Designing a minibinder against Archease

A tyrosine on a loop is the landmark of this site on Archease from a Deltaproteobacteria bacterium. The site also takes in an acidic helix and a small nonpolar patch of alanine and valine.

The target sequence: MDRVHGGVGFEMVEHTGDLAARLRAPDLAGLIEVGIQALRALLFEGTPPPGARAGRGKAHVNAVDREDLLVQSLAEALHLMQEQALFPCEIRVALTGEREAQLTLTGVRADGHELRQVEEIKAVTYHAVEIQEHDGELETLIVFDV

The starting 64-residue minibinder: NEIIEYDGLEIEYDPRNPYISVRRGKFRMYYNVEKKEARIKNAKEVTPEELRRIIELLDEIARQ

This is the structural model for those sequences.
Amino acid sequence: MDRVHGGVGFEMVEHTGDLAARLRAPDLAGLIEVGIQALRALLFEGTPPPGARAGRGKAHVNAVDREDLLVQSLAEALHLMQEQALFPCEIRVALTGEREAQLTLTGVRADGHELRQVEEIKAVTYHAVEIQEHDGELETLIVFDV
Amino acid sequence: NEIIEYDGLEIEYDPRNPYISVRRGKFRMYYNVEKKEARIKNAKEVTPEELRRIIELLDEIARQ
């Protein structure tokens, strides 16, 4: 499933037998957001039904560089979504420092039977991550271990 | 997750994640403790002996 708006978004690709997403956004906070959207698309089938129970998750992320901040932010989001059964309807990313971010995911609990988890992701990897800038947009590949 | 400082190295570790991330100056290393595989940037910033010691340290951190 691919979601792109004006060059911003994600595209699912196959990378050496693993699942990967190509992410594109105007800034690092945007890359993190579209990366979380890619995770959501991989983990869940469908959309929240009426009456789904509300849920919210937060994470504070520290990193050694901007590629690490992206990967670690996606890893924290993965934990919130997969391990705590959270389908994020709203994704808020605030860069609170050069190598620091705060994530707020607001949505619904997916541990009801109407919103199915269809993929299990073991890790967000560093295999191909390298943030490059072209024409005012940032781009990288993110490989998932499934 | 937490940043650990050791011998000029910044080390990011979260036991829920099989990766440990390392920075010293321009040197970067992303080490998978389960697969014993690393991706390294600017490898010329460390000697082979230093790299071996770093990997030994990361493996020890993961055993805790």
């Amino acid at each position: 499933m691919d979601r792109v708006h004006g060059g911003v978004g994600f595209e699912m690709v196959e990378h050496t037998g693993d699942l990967a997403a190509r992410l594109r956004a105007p800034d690092l906070a945007g890359l993190i957001e579209v990366g979380i959207q890619a995770l959501r698309a991989l983990l869940f089938e469908g959309t929240p039904p009426p009456g789904a129970r509300a849920g919210r998750g937060k994470a504070h992320v520290n990193a050694v560089d901007r590629e690490d901040l992206l990967v670690q932010s996606l890893a924290e989001a993965l934990h919130l979504m997969q391990e705590q059964a959270l389908f994020p309807c709203e994704i808020r990313v605030a860069l609170t420092g050069e190598r620091e971010a705060q994530l707020t995911l607001t949505g619904v609990r997916a541990d009801g039977h109407e919103l199915r988890q269809v993929e299990e992701i073991k890790a967000v990897t560093y295999h191909a991550v390298e943030i490059q800038e072209h024409d005012g947009e940032l781009e990288t590949l993110i490989v998932f271990d499934v | 997750n937490e940043i650990i400082e050791y011998d000029g190295l910044e080390i990011e570790y979260d036991p829920r994640n099989p990766y440990i991330s390392v920075r010293r100056g321009k040197f970067r290393m992303y080490y998978n403790v389960e697969k014993k595989e690393a991706r390294i940037k600017n490898a010329k910033e460390v000697t082979p002996e230093e790299l071996r010691r770093i990997i030994e340290l990361l493996d020890e951190i993961a055993r805790q």

All structures and binding effects described here come from computational prediction, not measurement. At the start, the target's tyrosine, Y126, lies against binder Y19 and Y30. Each mutant is made from, and compared with, the parent sequence, meaning the best design so far.

Suppose V22L and R23A go into the binder: what happens to binding? Predicted binding increases, and this mutant becomes the parent sequence. A23 gives up arginine's hydrogen bond to the backbone of target V64 but still rests against that residue, and it removes a positive charge near target R99. Less repulsion may explain the gain, although position 22, which only grazes V64 either way, could contribute.

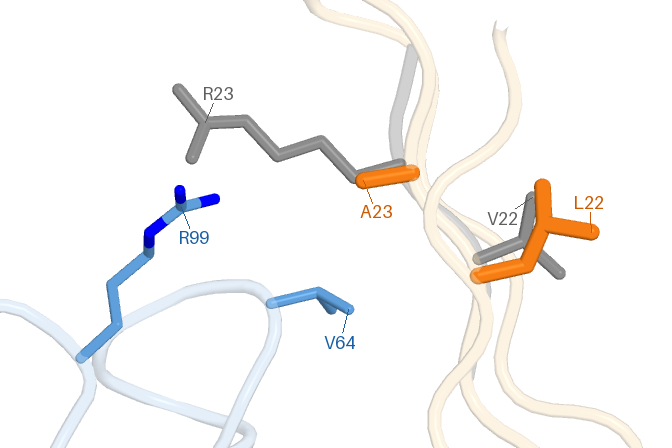
R23A and V22L beside target V64 and R99, with old side chains gray, new ones orange and target residues blue. These views use one predicted model apiece and draw its polar contacts as dashes; only those that persist from model to model count as bonds in the text.

Following R28K and Y30E, how does the binder compare with the parent sequence? It is predicted to bind far worse, and no reliable pose emerges. In the parent, R28 forms a salt bridge with target D65, while Y30 hydrogen-bonds to D65 and leans on target Y126. Glutamate probably sits badly so near that aspartate.

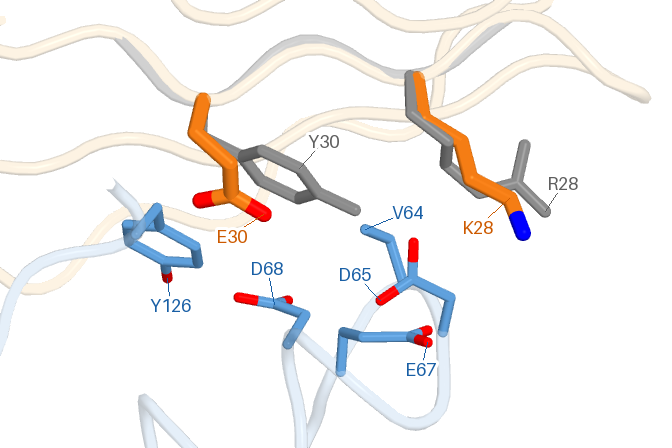
R28K and Y30E laid onto the parent's pose, near target D65, D68 and Y126.

Is the I3M, A23L mutant worth making for tighter binding? No, it is expected to bind worse. Binder I3 nestles against target N62 and A63, whereas methionine finds no lasting contact. L23 still touches target V64, so the visible loss is at position 3, though leucine's bulk may matter too.

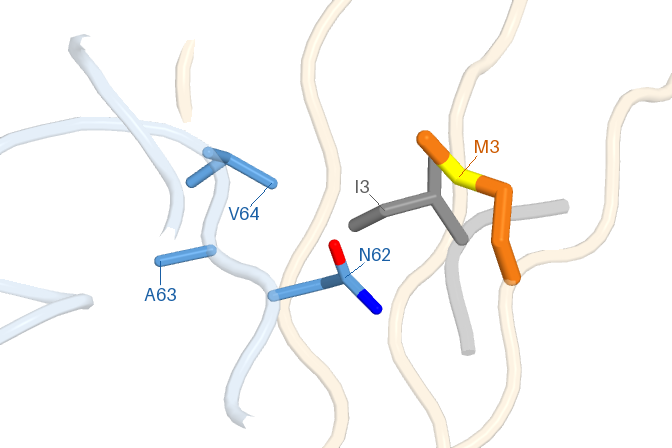
I3M beside target N62, A63 and V64.

What happens to affinity with N1Y and A23M? Computed affinity falls sharply. Y1 trades hydrogen bonding with target N62 for a bond to target H60, and M23 reaches past target V64 to R99. Binder I3 also loses target A63, and binder E12 its bond to target Q72. The new contacts apparently fail to make up for the old.

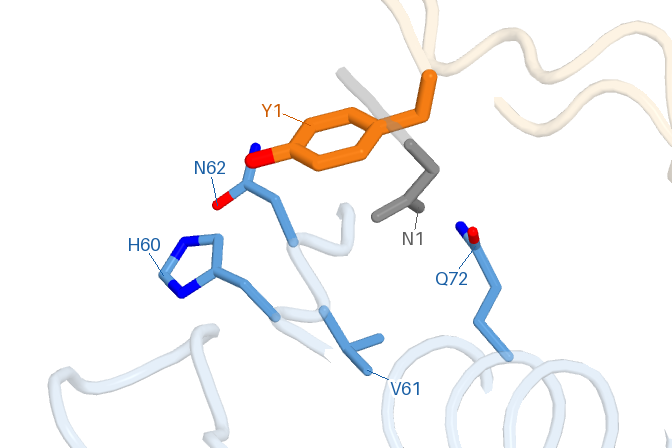
N1Y near target H60, N62 and Q72.

Do E12I and S21M compromise recognition of the target? Yes, severely, in the prediction. I12 settles on target N62, A63 and V64, and M21 on target V64 and D68, but the hydrogen bonds from E12 to target Q72 and from S21 to D68 disappear. Covering D68's carboxylate with a greasy side chain may be costly.

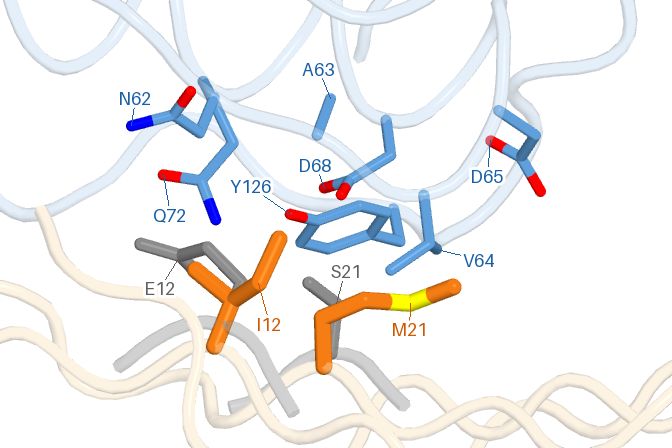
E12I and S21M among target N62, V64, D68 and Q72.

If Y30K and R39K are introduced, what becomes of binding? It is predicted to decrease greatly. The parent's Y30 engages target D65 and Y126, while its R39 bonds to the backbone of target Y126 and V129 and pairs with target E130. The mutant cannot be placed with confidence, so its contacts cannot show which lysine is responsible.

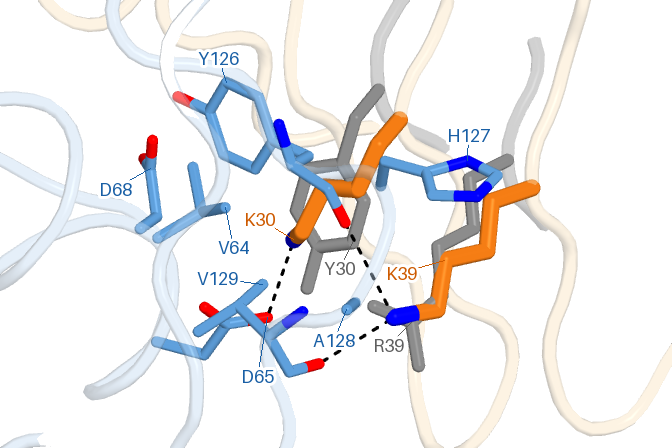
Y30K and R39K near target D65, Y126 and V129.

How does a binder with N1Q and R39Y measure up to the parent sequence? Its modelled binding is worse. Q1 keeps a bond to the backbone of target N62 and adds one to target Q72. Y39 lies against target Y126 and H127 and bonds to the latter, but arginine's backbone bonds and salt bridge are gone, suggesting that this loop prefers a flexible, positive donor.

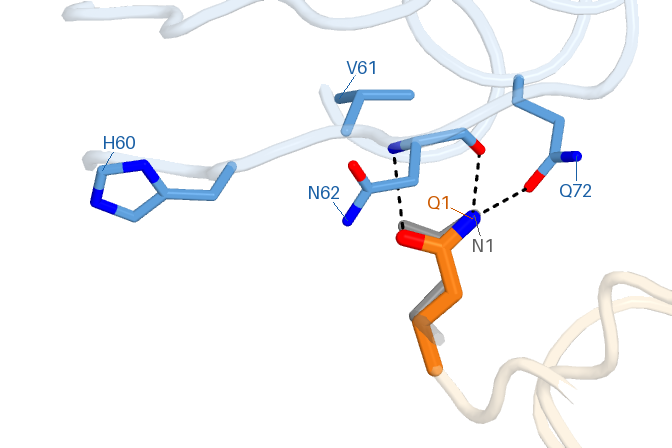
N1Q beside target N62 and Q72.

Would Y30I with K41M be worth synthesizing? No, predicted binding is much weaker, with no dependable pose. Binder K41 only brushes target E67 and V129 in the parent. The likelier cause is that isoleucine lacks the hydroxyl and ring that Y30 offers target D65 and Y126.

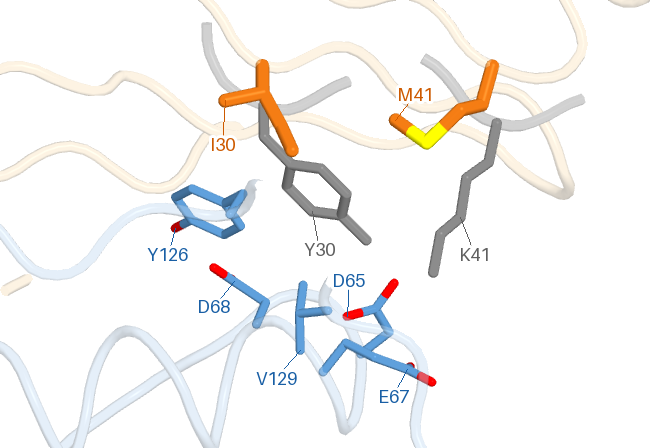
Y30I and K41M near target D65, E67, Y126 and V129.

Where does affinity go with E10Q and S21M? It drops steeply in the prediction. Q10 touches target V64 but forfeits the salt bridge to target R99, and M21 again covers target D68 without bonding to it. Hydrogen bonds from binder E12 and N17 to target Q72, and from binder Y30 to target D65, vanish too, so the disturbance seems to spread through the polar network.

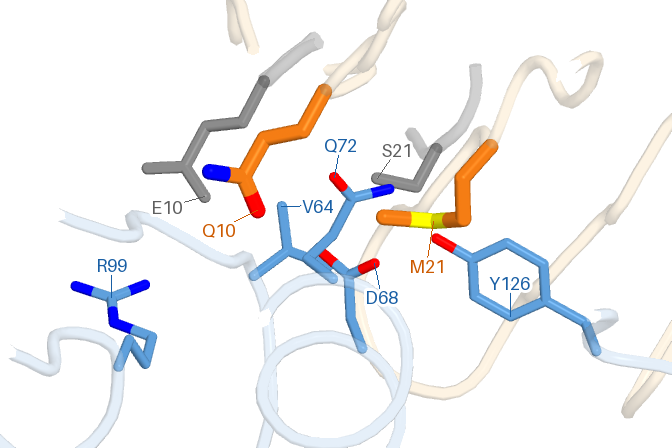
E10Q and S21M with target V64, D68, Q72 and R99.

Is recognition harmed by R16Y and L22Y? Yes, modelled recognition suffers greatly. Y16 still rests on target H79 but cannot replace arginine's salt bridge with target E76. Y22 makes no consistent target contact, so any cost there may lie within the binder's own fold.

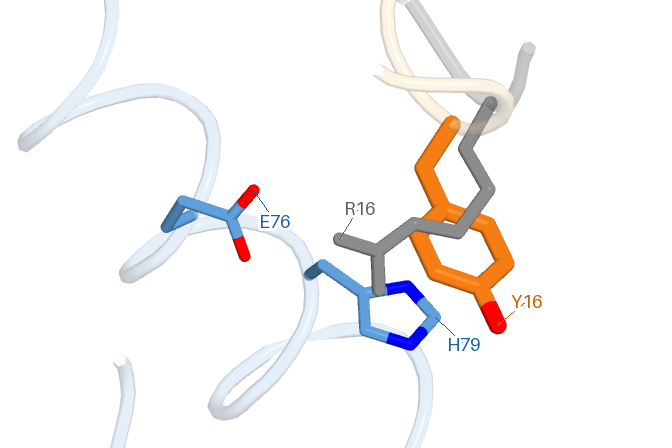
R16Y beside target E76 and H79.

Say the binder takes A23V and Y30N: how does binding respond? Computed binding decreases markedly. V23 keeps contact with target V64, and N30 with target Y126, but the hydrogen bond to target D65 is lost. Asparagine is probably too short to serve both partners, and valine may add a cost of its own.

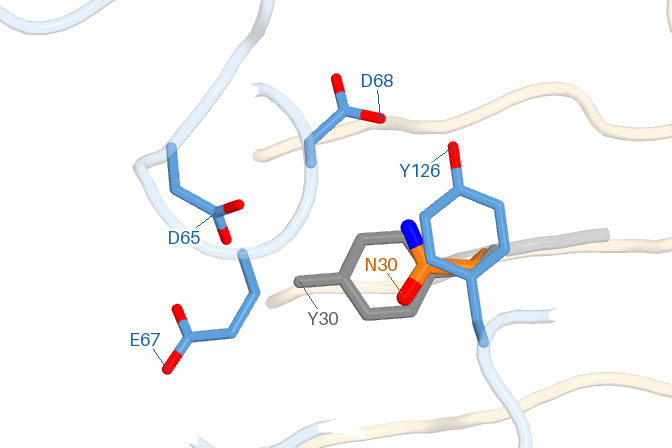
Y30N near target D65, D68 and Y126.

After E10Q and E12Y, how does the binder stand against the parent sequence? It is predicted to bind comparably, and the parent is kept. Q10 loses the salt bridge to target R99. Y12 gives up a bond to target Q72, but removes a negative charge near target D68 and lies across target N62, A63 and V64. Gains and losses may cancel.

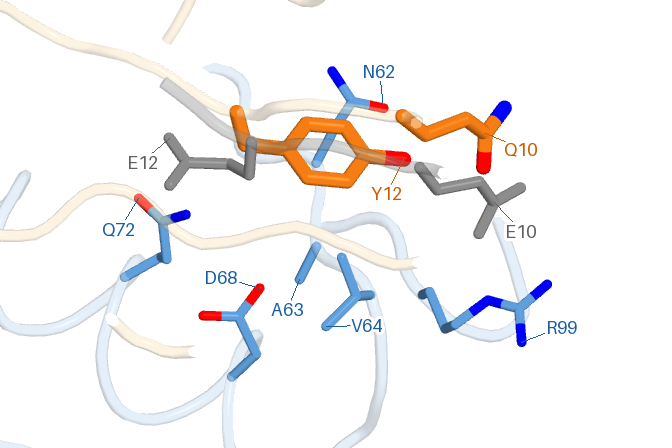
E10Q and E12Y with target N62, A63, V64 and R99.

Does the N1T, R39A mutant merit synthesis as a tighter binder? No, it is expected to bind far worse. T1 retains only part of the hydrogen bonding to target N62. A39 scarcely reaches target Y126, and losing arginine's hold on that loop and on target E130 is plausibly the larger cost.

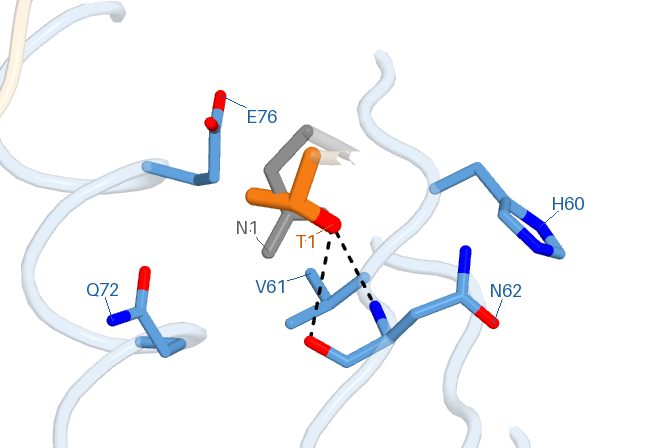
N1T near target H60, N62 and Q72.

What do A23D and K41Y do to affinity? Predicted affinity plunges, leaving no trustworthy pose. Aspartate puts a charge where alanine meets the target's nonpolar V64, and tyrosine removes a positive charge near target E67. Either could hurt.

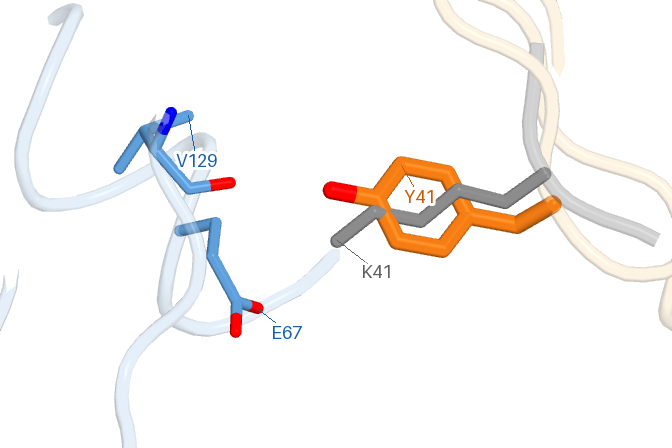
K41Y beside target E67 and V129.

Do E12I and R39K impair recognition? No, predicted recognition improves greatly, and this mutant becomes the parent sequence. I12 removes the acid near target D68 and fits against target N62, A63, V64 and Q72. K39 loses the salt bridge to target E130 but preserves the backbone bonds to target Y126 and V129, and binder N1 gains hydrogen bonds to target N62, Q72 and E76. Neither mutation is tested alone, but their earlier poor showings now point toward their partners, S21M and Y30K.

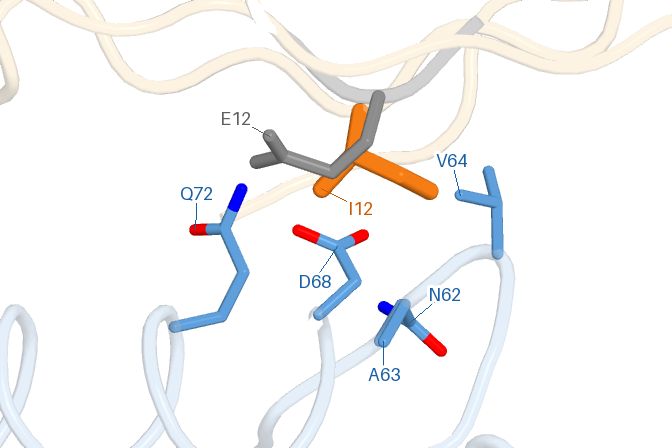
E12I among target N62, A63, V64, D68 and Q72.

Suppose S21Y and Y30L are added: what happens to binding? It decreases heavily in the model. Y21 reaches target V71, Q72, V124 and Y126, but serine's bonds to target D68 and Q72 are lost and the binder shifts. L30 touches target T125 instead of D65, D68 and Y126. The large ring at position 21 may push the binder out of place.

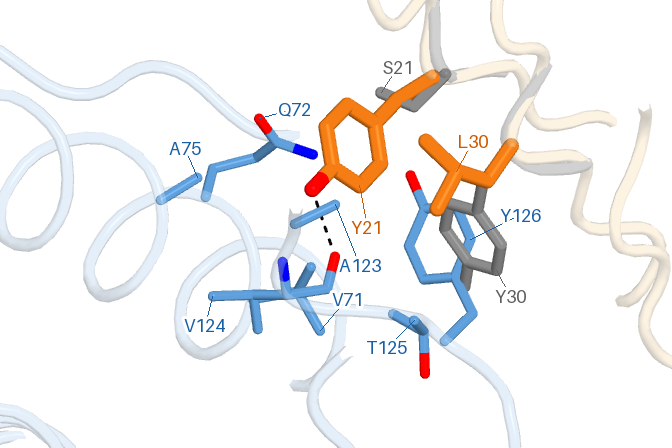
S21Y and Y30L near target Q72, V124, T125 and Y126, with the old binder laid onto the new pose.

With R16W and Y30L, how does the binder compare with the parent sequence? It is predicted to bind much worse, and its placement is uncertain. Tryptophan has no charge to offer target E76, and leucine no hydroxyl for target D65, so both probably remove polar anchors.

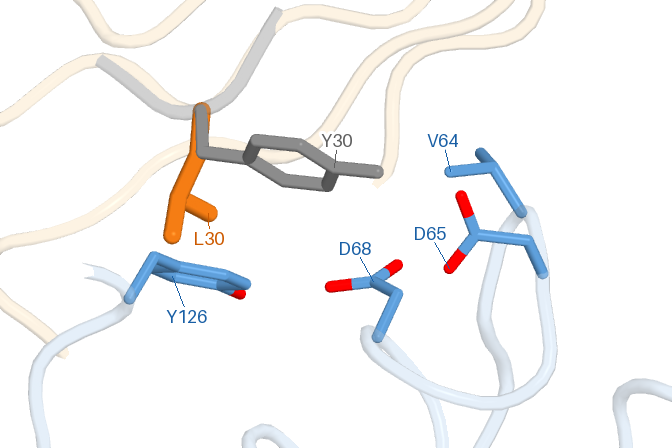
Y30L laid onto the parent's pose, near target D65, D68 and Y126.

The best design overall carries E12I, V22L, R23A and R39K. Its modelled interface is confident, and it is predicted to bind far better than the starting design.

Its sequence: NEIIEYDGLEIIYDPRNPYISLARGKFRMYYNVEKKEAKIKNAKEVTPEELRRIIELLDEIARQ

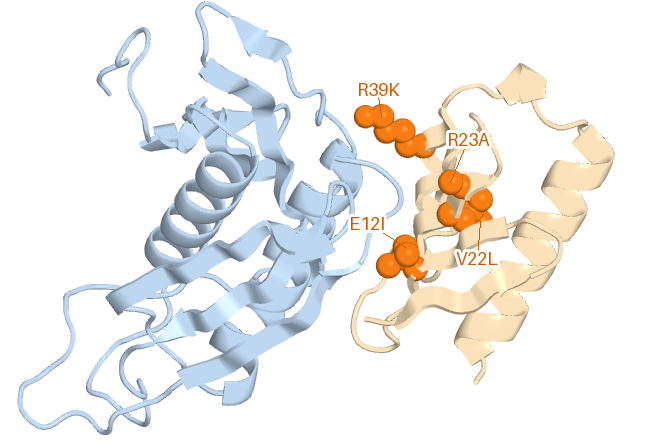
The final complex, with the target pale blue, the binder pale orange and side chains that differ from the start as orange spheres.

What does this target want from a binder? Over the target's A63 and V64 patch, the predictions favor nonpolar side chains of fitting size: isoleucine at binder position 12 and alanine at 23, with I3 nearby on target N62. For the target's acids they favor polar partners: a small hydroxyl at binder position 21 for D68, arginine at 16 for E76 and at 28 for D65, and tyrosine at 30, spanning D65 and Y126. At position 39 they favor a long, positive donor for the target's loop backbone, lysine in the best design.

The predictions disfavor like charges near target D68 and R99, bulk at binder positions 21 and 23, and every tested replacement of Y30. Because the mutations all come in pairs, these preferences for single positions remain inferences.